# Reading a nanobody interface on an MmcQ-like protein

How can a binder grip a surface made largely of loops, where greasy side chains lie among charges and exposed backbone? It has to cover the nonpolar groups without leaving polar ones buried and unpaired. A nanobody faces that problem here on an MmcQ-like protein from the Bacteroidota/Chlorobiota group.

Target sequence: MTLEDLRRFALSLPDTSEDMPFGPDILALRLHGKIFMLINLDVMPLRINLKCNPTRAVELRALYPQVTPGWHMNKKHWNSVTELELLPRGLVRSLICHSYNCVLSSLPMKERKSLYPVEESYTGGKSW

Starting nanobody: EVQLVESGGGLVQPGGSLRLSCAASGRTFSSYIFGWFRQAPGKGRELVASIYAYKDSTYYPDSVEGRFTISRDNAKRMVYLQMNSLRAEDTAVYYCAAVDPSNLGSDYSYWGQGTQVTVSS

Here is the predicted structure of the unmutated complex.
Amino acid sequence: MTLEDLRRFALSLPDTSEDMPFGPDILALRLHGKIFMLINLDVMPLRINLKCNPTRAVELRALYPQVTPGWHMNKKHWNSVTELELLPRGLVRSLICHSYNCVLSSLPMKERKSLYPVEESYTGGKSW
Amino acid sequence: EVQLVESGGGLVQPGGSLRLSCAASGRTFSSYIFGWFRQAPGKGRELVASIYAYKDSTYYPDSVEGRFTISRDNAKRMVYLQMNSLRAEDTAVYYCAAVDPSNLGSDYSYWGQGTQVTVSS
Repeated sequence: MTLEDLRRFALSLPDTSEDMPFGPDILALRLHGKIFMLINLDVMPLRINLKCNPTRAVELRALYPQVTPGWHMNKKHWNSVTELELLPRGLVRSLICHSYNCVLSSLPMKERKSLYPVEESYTGGKSW
Repeated sequence: EVQLVESGGGLVQPGGSLRLSCAASGRTFSSYIFGWFRQAPGKGRELVASIYAYKDSTYYPDSVEGRFTISRDNAKRMVYLQMNSLRAEDTAVYYCAAVDPSNLGSDYSYWGQGTQVTVSS
């Protein structure tokens, strides 16, 4: 996935937005003001940071060299993902959806009334 | 833990200038990302400037680009916002905020109490 592909997909999810709260080298994707993805723009290949269920995060790191503990993030709840072309088809989209759903579940009940978890389907994997 | 205290707000005429100051205490100042936010009555909080700790890179939204300048003084542990060519729509409470660089996912998590800026004839 390219930067444009990542942006387009993340912004296609309900009630999402983007900004650059940490300067020009990091793009933030948000659900109701809360960050669910960071994209590091100053490195090639791109690095993305995604929230993840802690048990699943450890499993992903064991399976994929491209998945590592979150760079400048809480390492229990966040992974970094790079070299996206070397990952199984659809995995990156599935991980973005999983991060979105992690953030959705953390929102106050009032803010999430009209939103449902998005489908996290990935060929060869399970929902978290 | 970082504590932030803003100063320098006040009443100014349109076209005027103000310089806001933010004194930071606590954890290592030089590693933190700092931002200035503002909040007008009935509106959400808006980022108006940010500065990286290690690169001196800055960011400004279009609404203030060319009029506002963020800077930092590591020796004095101060962050500044120079505001020029002020307009009525710049009237707001201005907040200094900081990000723990080890946990960007928490976003700006340290906030000052705010300082009022009023632009009025």

All structures and binding outcomes here are computed predictions, not experimental observations. Numbering runs sequentially along each chain, without an antibody scheme. Every substitution is in the nanobody. Each mutant is built on the running best, initially the starting design, and is carried forward only if it outranks it.

## 1. How does Ser102Ala/Asn103Asp fare?

It is less likely to bind, by the model. In CDR3, Ser102 and Asn103 form backbone-to-backbone hydrogen bonds with the target's Met73 and His72, respectively. Ala102 only grazes those residues, while Asp103 bonds to the target's Asn74 backbone instead. The new bond apparently fails to repay the two lost.

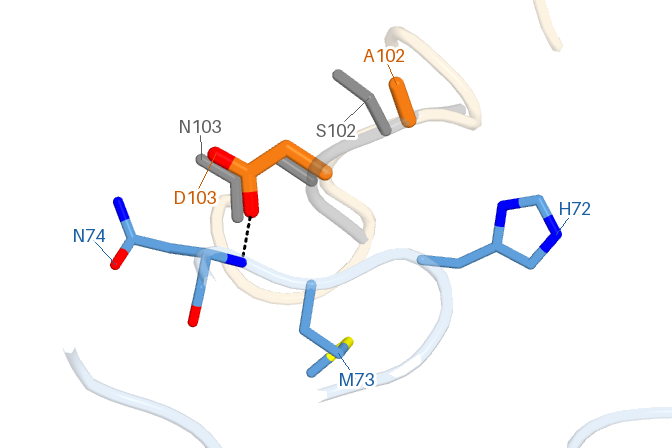
Ser102Ala/Asn103Asp beside target His72, Met73 and Asn74, with old side chains gray, new ones orange and target residues blue. These views use one predicted model apiece and draw its polar contacts as dashes; the description keeps to bonds found in a majority of the models.

## 2. What follows from Ser57Leu/Tyr59Ser/Leu104Glu/Tyr108Asp?

This mutant is far inferior by the score. Originally, Leu104 lies against the target's Phe22, Leu38 and His72, and Tyr108 against its Pro21 and Phe22. No reliable pose emerges, so new contacts are unknown, but carboxylates plausibly suit this nonpolar patch poorly.

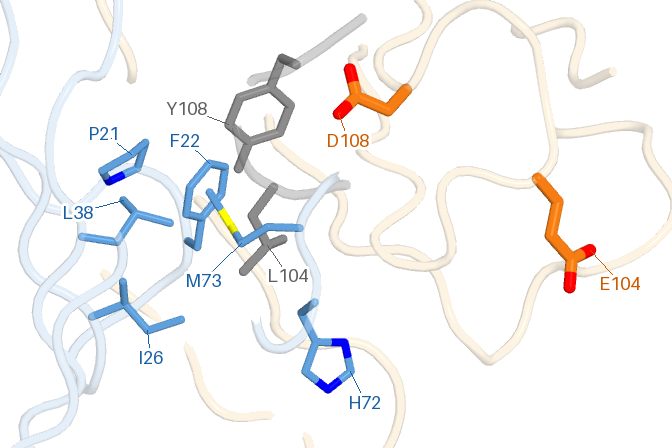
Leu104Glu/Tyr108Asp overlaid on the earlier pose, near target Pro21, Phe22 and Leu38.

## 3. Where does Ser57Arg/Asn103Gly/Leu104Val/Tyr108Arg rank?

The model finds it much less likely to bind and cannot place it confidently. Valine shortens the reach of Leu104 toward the target's Leu38, and arginine replaces the Tyr108 ring with a flexible, charged chain. Either could loosen the packing, though neither is isolated.

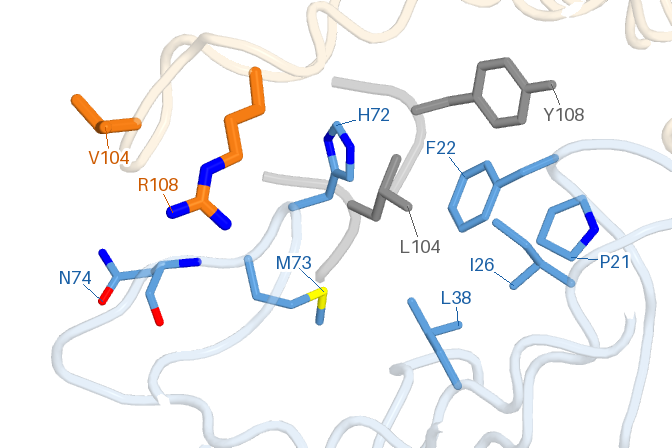
Leu104Val/Tyr108Arg on the earlier pose, with target Pro21, Phe22, Leu38 and His72.

## 4. What does Ile33Leu/Tyr52Leu/Thr58Ser/Leu104Gly do?

By the score it is greatly inferior, and its position is uncertain. Ile33 in CDR1 and Leu104 both cover the target's Phe22, whereas Tyr52 and Thr58 hardly touch the target. Deleting the Leu104 side chain is the likeliest cost.

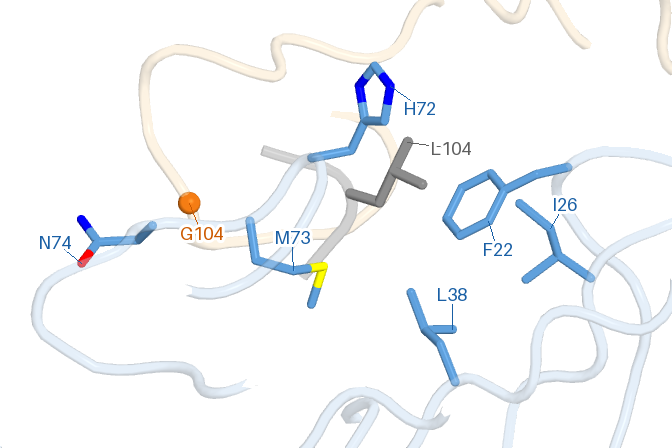
Leu104Gly superimposed on the earlier pose, near target Phe22, Leu38 and His72.

## 5. How does Ser102Gly/Tyr108Ile compare?

Binding is far less likely, by the model, with no dependable pose. Tyr108 both packs against the target's Pro21 and hydrogen-bonds to its backbone, a double role that isoleucine's side chain cannot fill. Glycine may also slacken CDR3 where it meets the target's Met73.

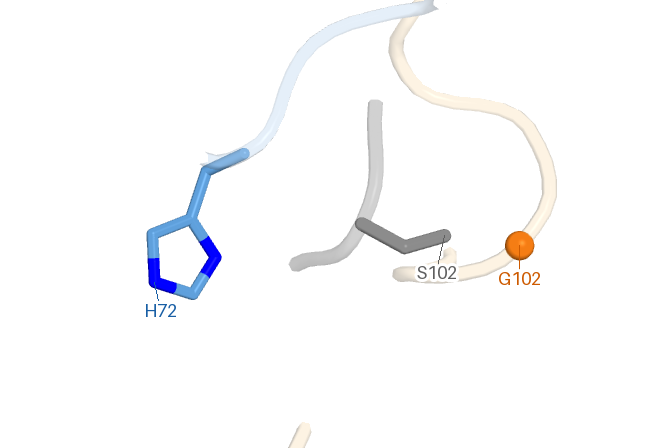
Ser102Gly on the earlier pose, beside target His72.

## 6. What about Lys55His/Ser57Leu/Ser102Gln/Gly105Met?

The score marks it as far inferior, and its contacts cannot be trusted. Gly105 only brushes the target's Ile35, Met73 and Trp78. That gap may be too small for methionine, although three other substitutions cloud the inference.

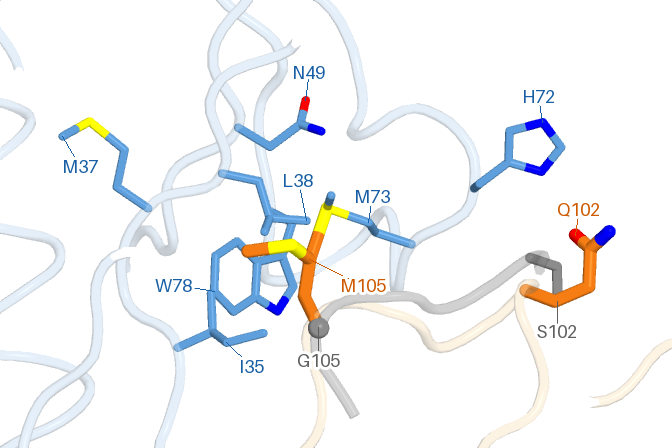
Ser102Gln/Gly105Met with target Ile35, His72, Met73 and Trp78.

## 7. How does Ser50Asp/Gly105Phe/Asp107Ser/Tyr108Leu perform?

It is much less likely to bind, by the model, which settles on no pose. Asp107 forms a salt bridge with the target's Arg30 and leans on its Ile35. Serine removes that charge, while bulk at 105 and the lost ring at 108 may add to the damage.

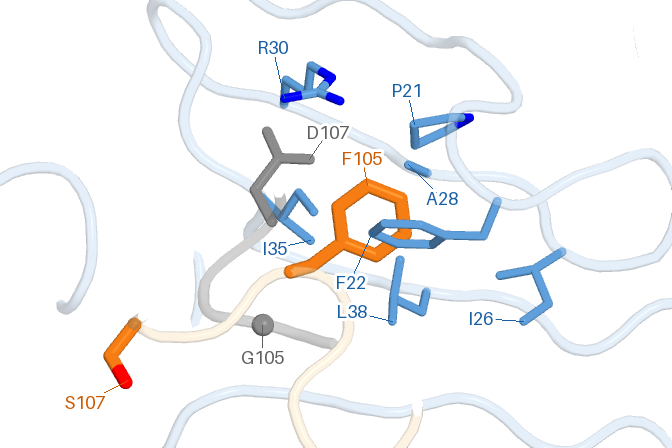
Gly105Phe/Asp107Ser overlaid on the earlier pose, near target Arg30, Ile35 and Leu38.

## 8. What comes of Ile33His/Leu104Met?

The pair is far inferior by the score and lacks a credible placement. Both original residues rest on the target's Phe22. Histidine is more polar than isoleucine and methionine more flexible than leucine, so the ring may lose a snug cover.

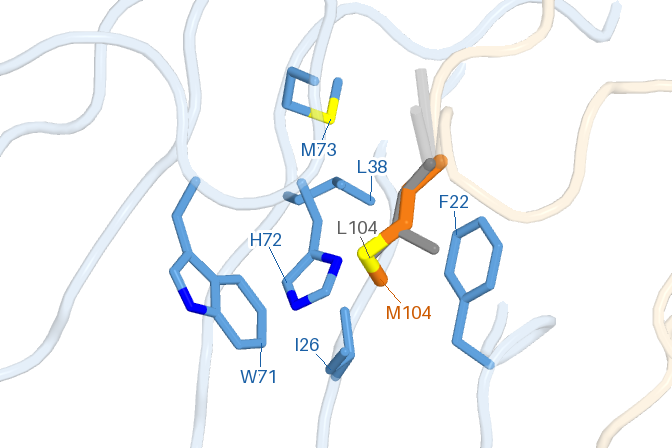
Leu104Met among target Phe22, Leu38 and His72.

## 9. Where does Tyr52Leu/Val99Arg land?

The model rates it far less likely to bind, leaving its orientation unresolved. Tyr52 in CDR2 only skims the target's Phe22 and Asp25, but Val99 in CDR3 presses on that phenylalanine. A long, charged arginine probably fits there badly.

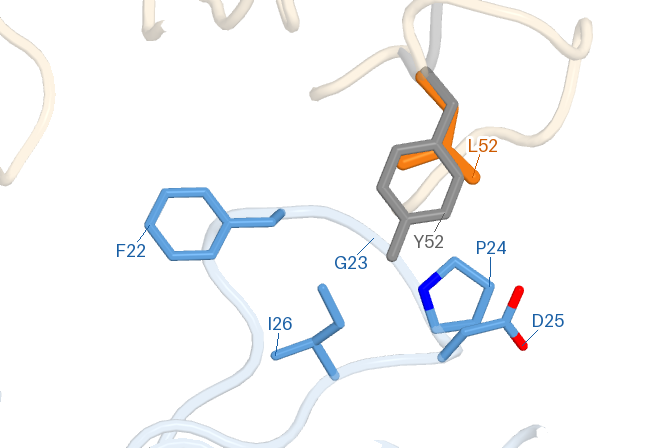
Tyr52Leu on the earlier pose, beside target Phe22 and Asp25.

## 10. What is the effect of Tyr54Asn/Val99Ile?

This mutant, too, is far inferior by the score, without a convincing pose. Tyr54 has no stable target contact, and isoleucine adds just one carbon to Val99. Crowding at the target's Phe22 is possible, but the contacts do not explain so large a drop.

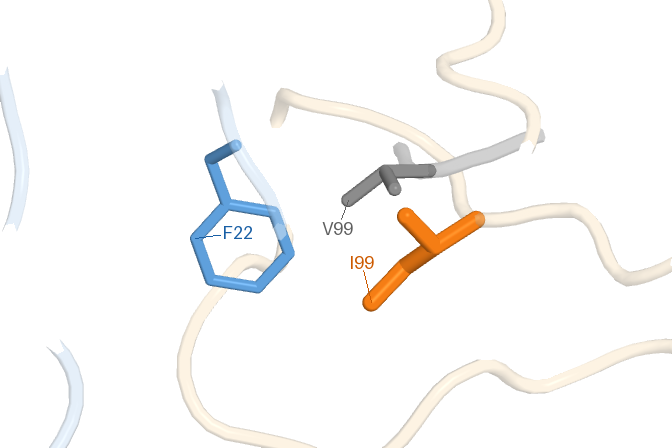
Val99Ile next to target Phe22.

## 11. How does Lys55Gln/Tyr59Phe/Pro101Tyr/Asn103Ile turn out?

By the model, it is much less likely to bind, and its docking is unreliable. Tyr59 lies on the target's Met20 and Gly23, while Pro101 and Asn103 hydrogen-bond to its His72 through their backbones. New side chains might reshape CDR3, but no single cause stands out.

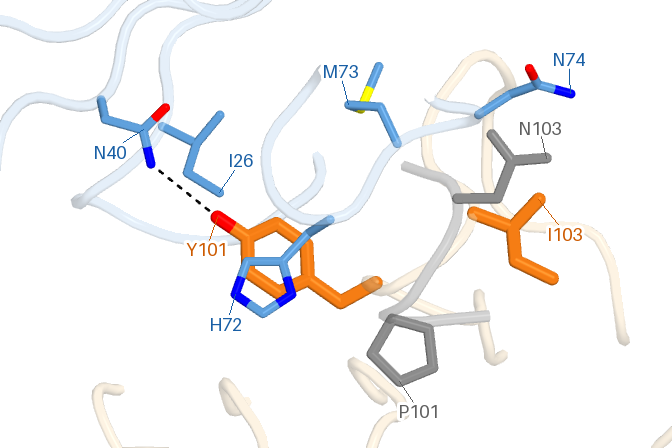
Pro101Tyr/Asn103Ile near target His72, Met73 and Asn74.

## 12. What happens with Tyr52Phe/Tyr59Ser/Ser102Ala/Tyr108Met?

It proves greatly inferior by the score, with no firm pose. The rings of Tyr59 and Tyr108, which together cover the target's loop from Met20 to Gly23, are both gone. Since the first mutant keeps a pose with Ala102, these losses are the stronger suspects.

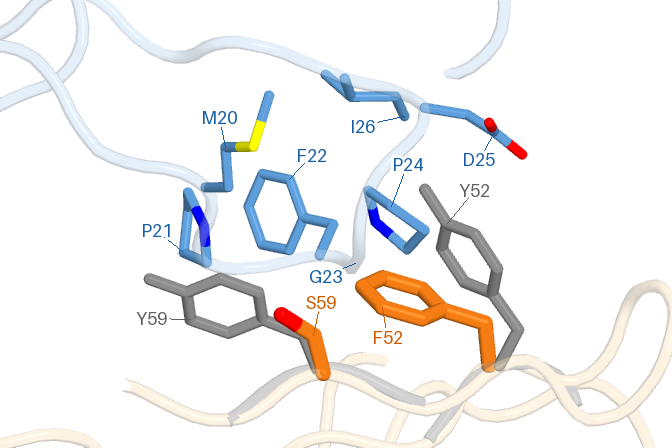
Tyr52Phe/Tyr59Ser on the earlier pose, along target Met20 to Ile26.

## 13. How does Ser31Asp/Ala53Gly/Tyr54Asp/Pro101Leu rank?

It is far less likely to bind, by the model, and cannot be positioned with confidence. Of the four original residues, only Pro101 has a steady contact, its backbone bond to the target's His72. Leucine could retain that, so the contacts leave this result unexplained.

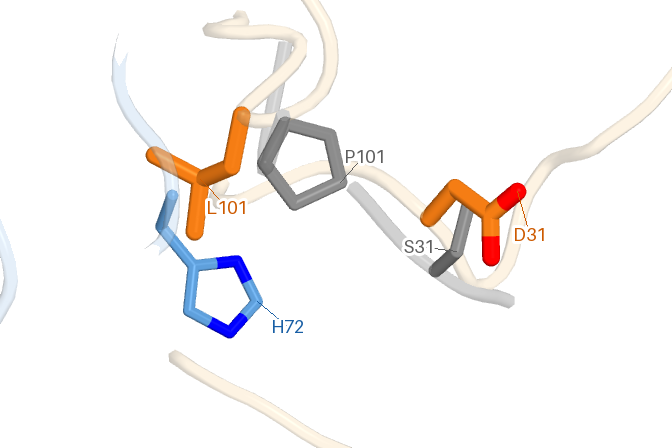
Ser31Asp/Pro101Leu overlaid on the earlier pose, with target His72.

## 14. What does Tyr54Gly/Pro101Ser bring?

This mutant is superior by the score and becomes the running best. Position 54 still makes no lasting contact, and Ser101 keeps the backbone bond to the target's His72. The unchanged Tyr59 gains packing against the target's Pro24. Freer loops may let the nanobody settle differently, but neither substitution can be credited alone.

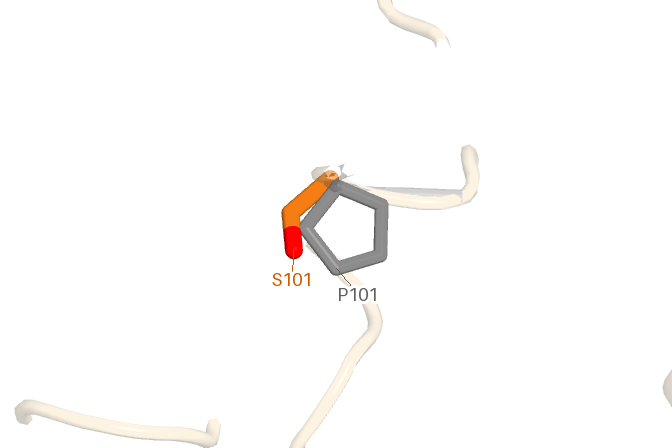
Close-up of Pro101Ser, with no target residue near enough to draw.

## 15. How does Tyr52His/Ala53Val/Tyr59Phe/Ser101Leu compare?

The model finds it more likely to bind than the running best, which it replaces. Tyr59 lies against the target's Gly23 and Pro24, and Phe59 covers Met20 too, suggesting that the hydroxyl is dispensable. Leu101 preserves the backbone bond to the target's His72, while positions 52 and 53 remain without steady contacts.

Elsewhere, the nanobody's Lys55 gains a salt bridge to the target's Asp42, and its Ser102 loses the backbone bond to the target's Met73. Phe59 and Leu101 each appear in an earlier, far inferior mutant, so their effects seem to depend on the accompanying changes.

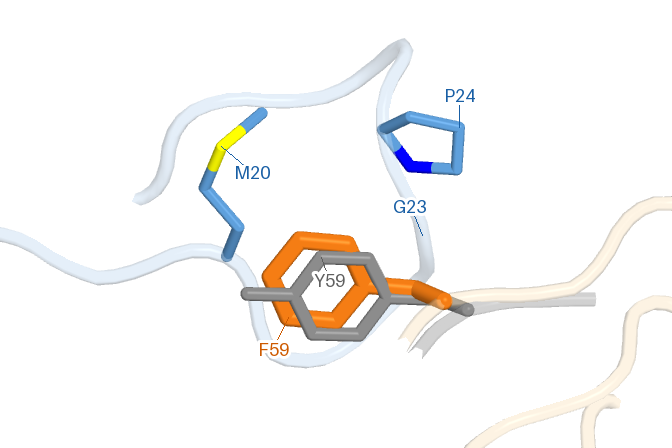
Tyr59Phe with target Met20, Gly23 and Pro24.

## What the target asks of a binder

The overall best carries Tyr52His/Ala53Val/Tyr54Gly/Tyr59Phe/Pro101Leu relative to the start. It is far superior by the score, although its predicted interface is only moderately confident.

Final nanobody: EVQLVESGGGLVQPGGSLRLSCAASGRTFSSYIFGWFRQAPGKGRELVASIHVGKDSTFYPDSVEGRFTISRDNAKRMVYLQMNSLRAEDTAVYYCAAVDLSNLGSDYSYWGQGTQVTVSS

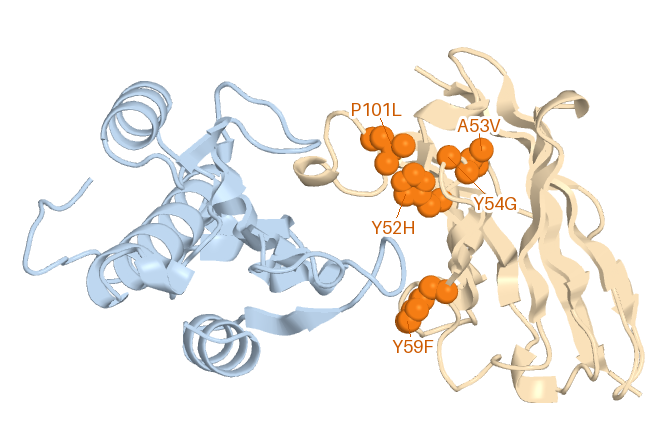
The final complex, with the target pale blue, the nanobody pale orange and side chains that differ from the start as orange spheres.

The predictions favor a close nonpolar fit around the target's Pro21 and Phe22, supplied by the nanobody's Ile33, Leu47, Val99, Leu104 and Tyr108, with an aromatic ring at 59 over the target's Met20, Gly23 and Pro24. They also favor backbone hydrogen bonds from nanobody positions 101, 103 and 104 to the target's His72, with proline, serine or leucine all workable at 101. Complementary charges complete the interface: Asp107 meets the target's Arg30, and Lys55 its Asp25 and Asp42.

The predictions discourage charge or altered shape in the nonpolar cluster, bulk at Gly105, and loss of the Tyr108 ring or Asp107 charge. Because every mutant combines substitutions, these preferences remain inferences about individual positions.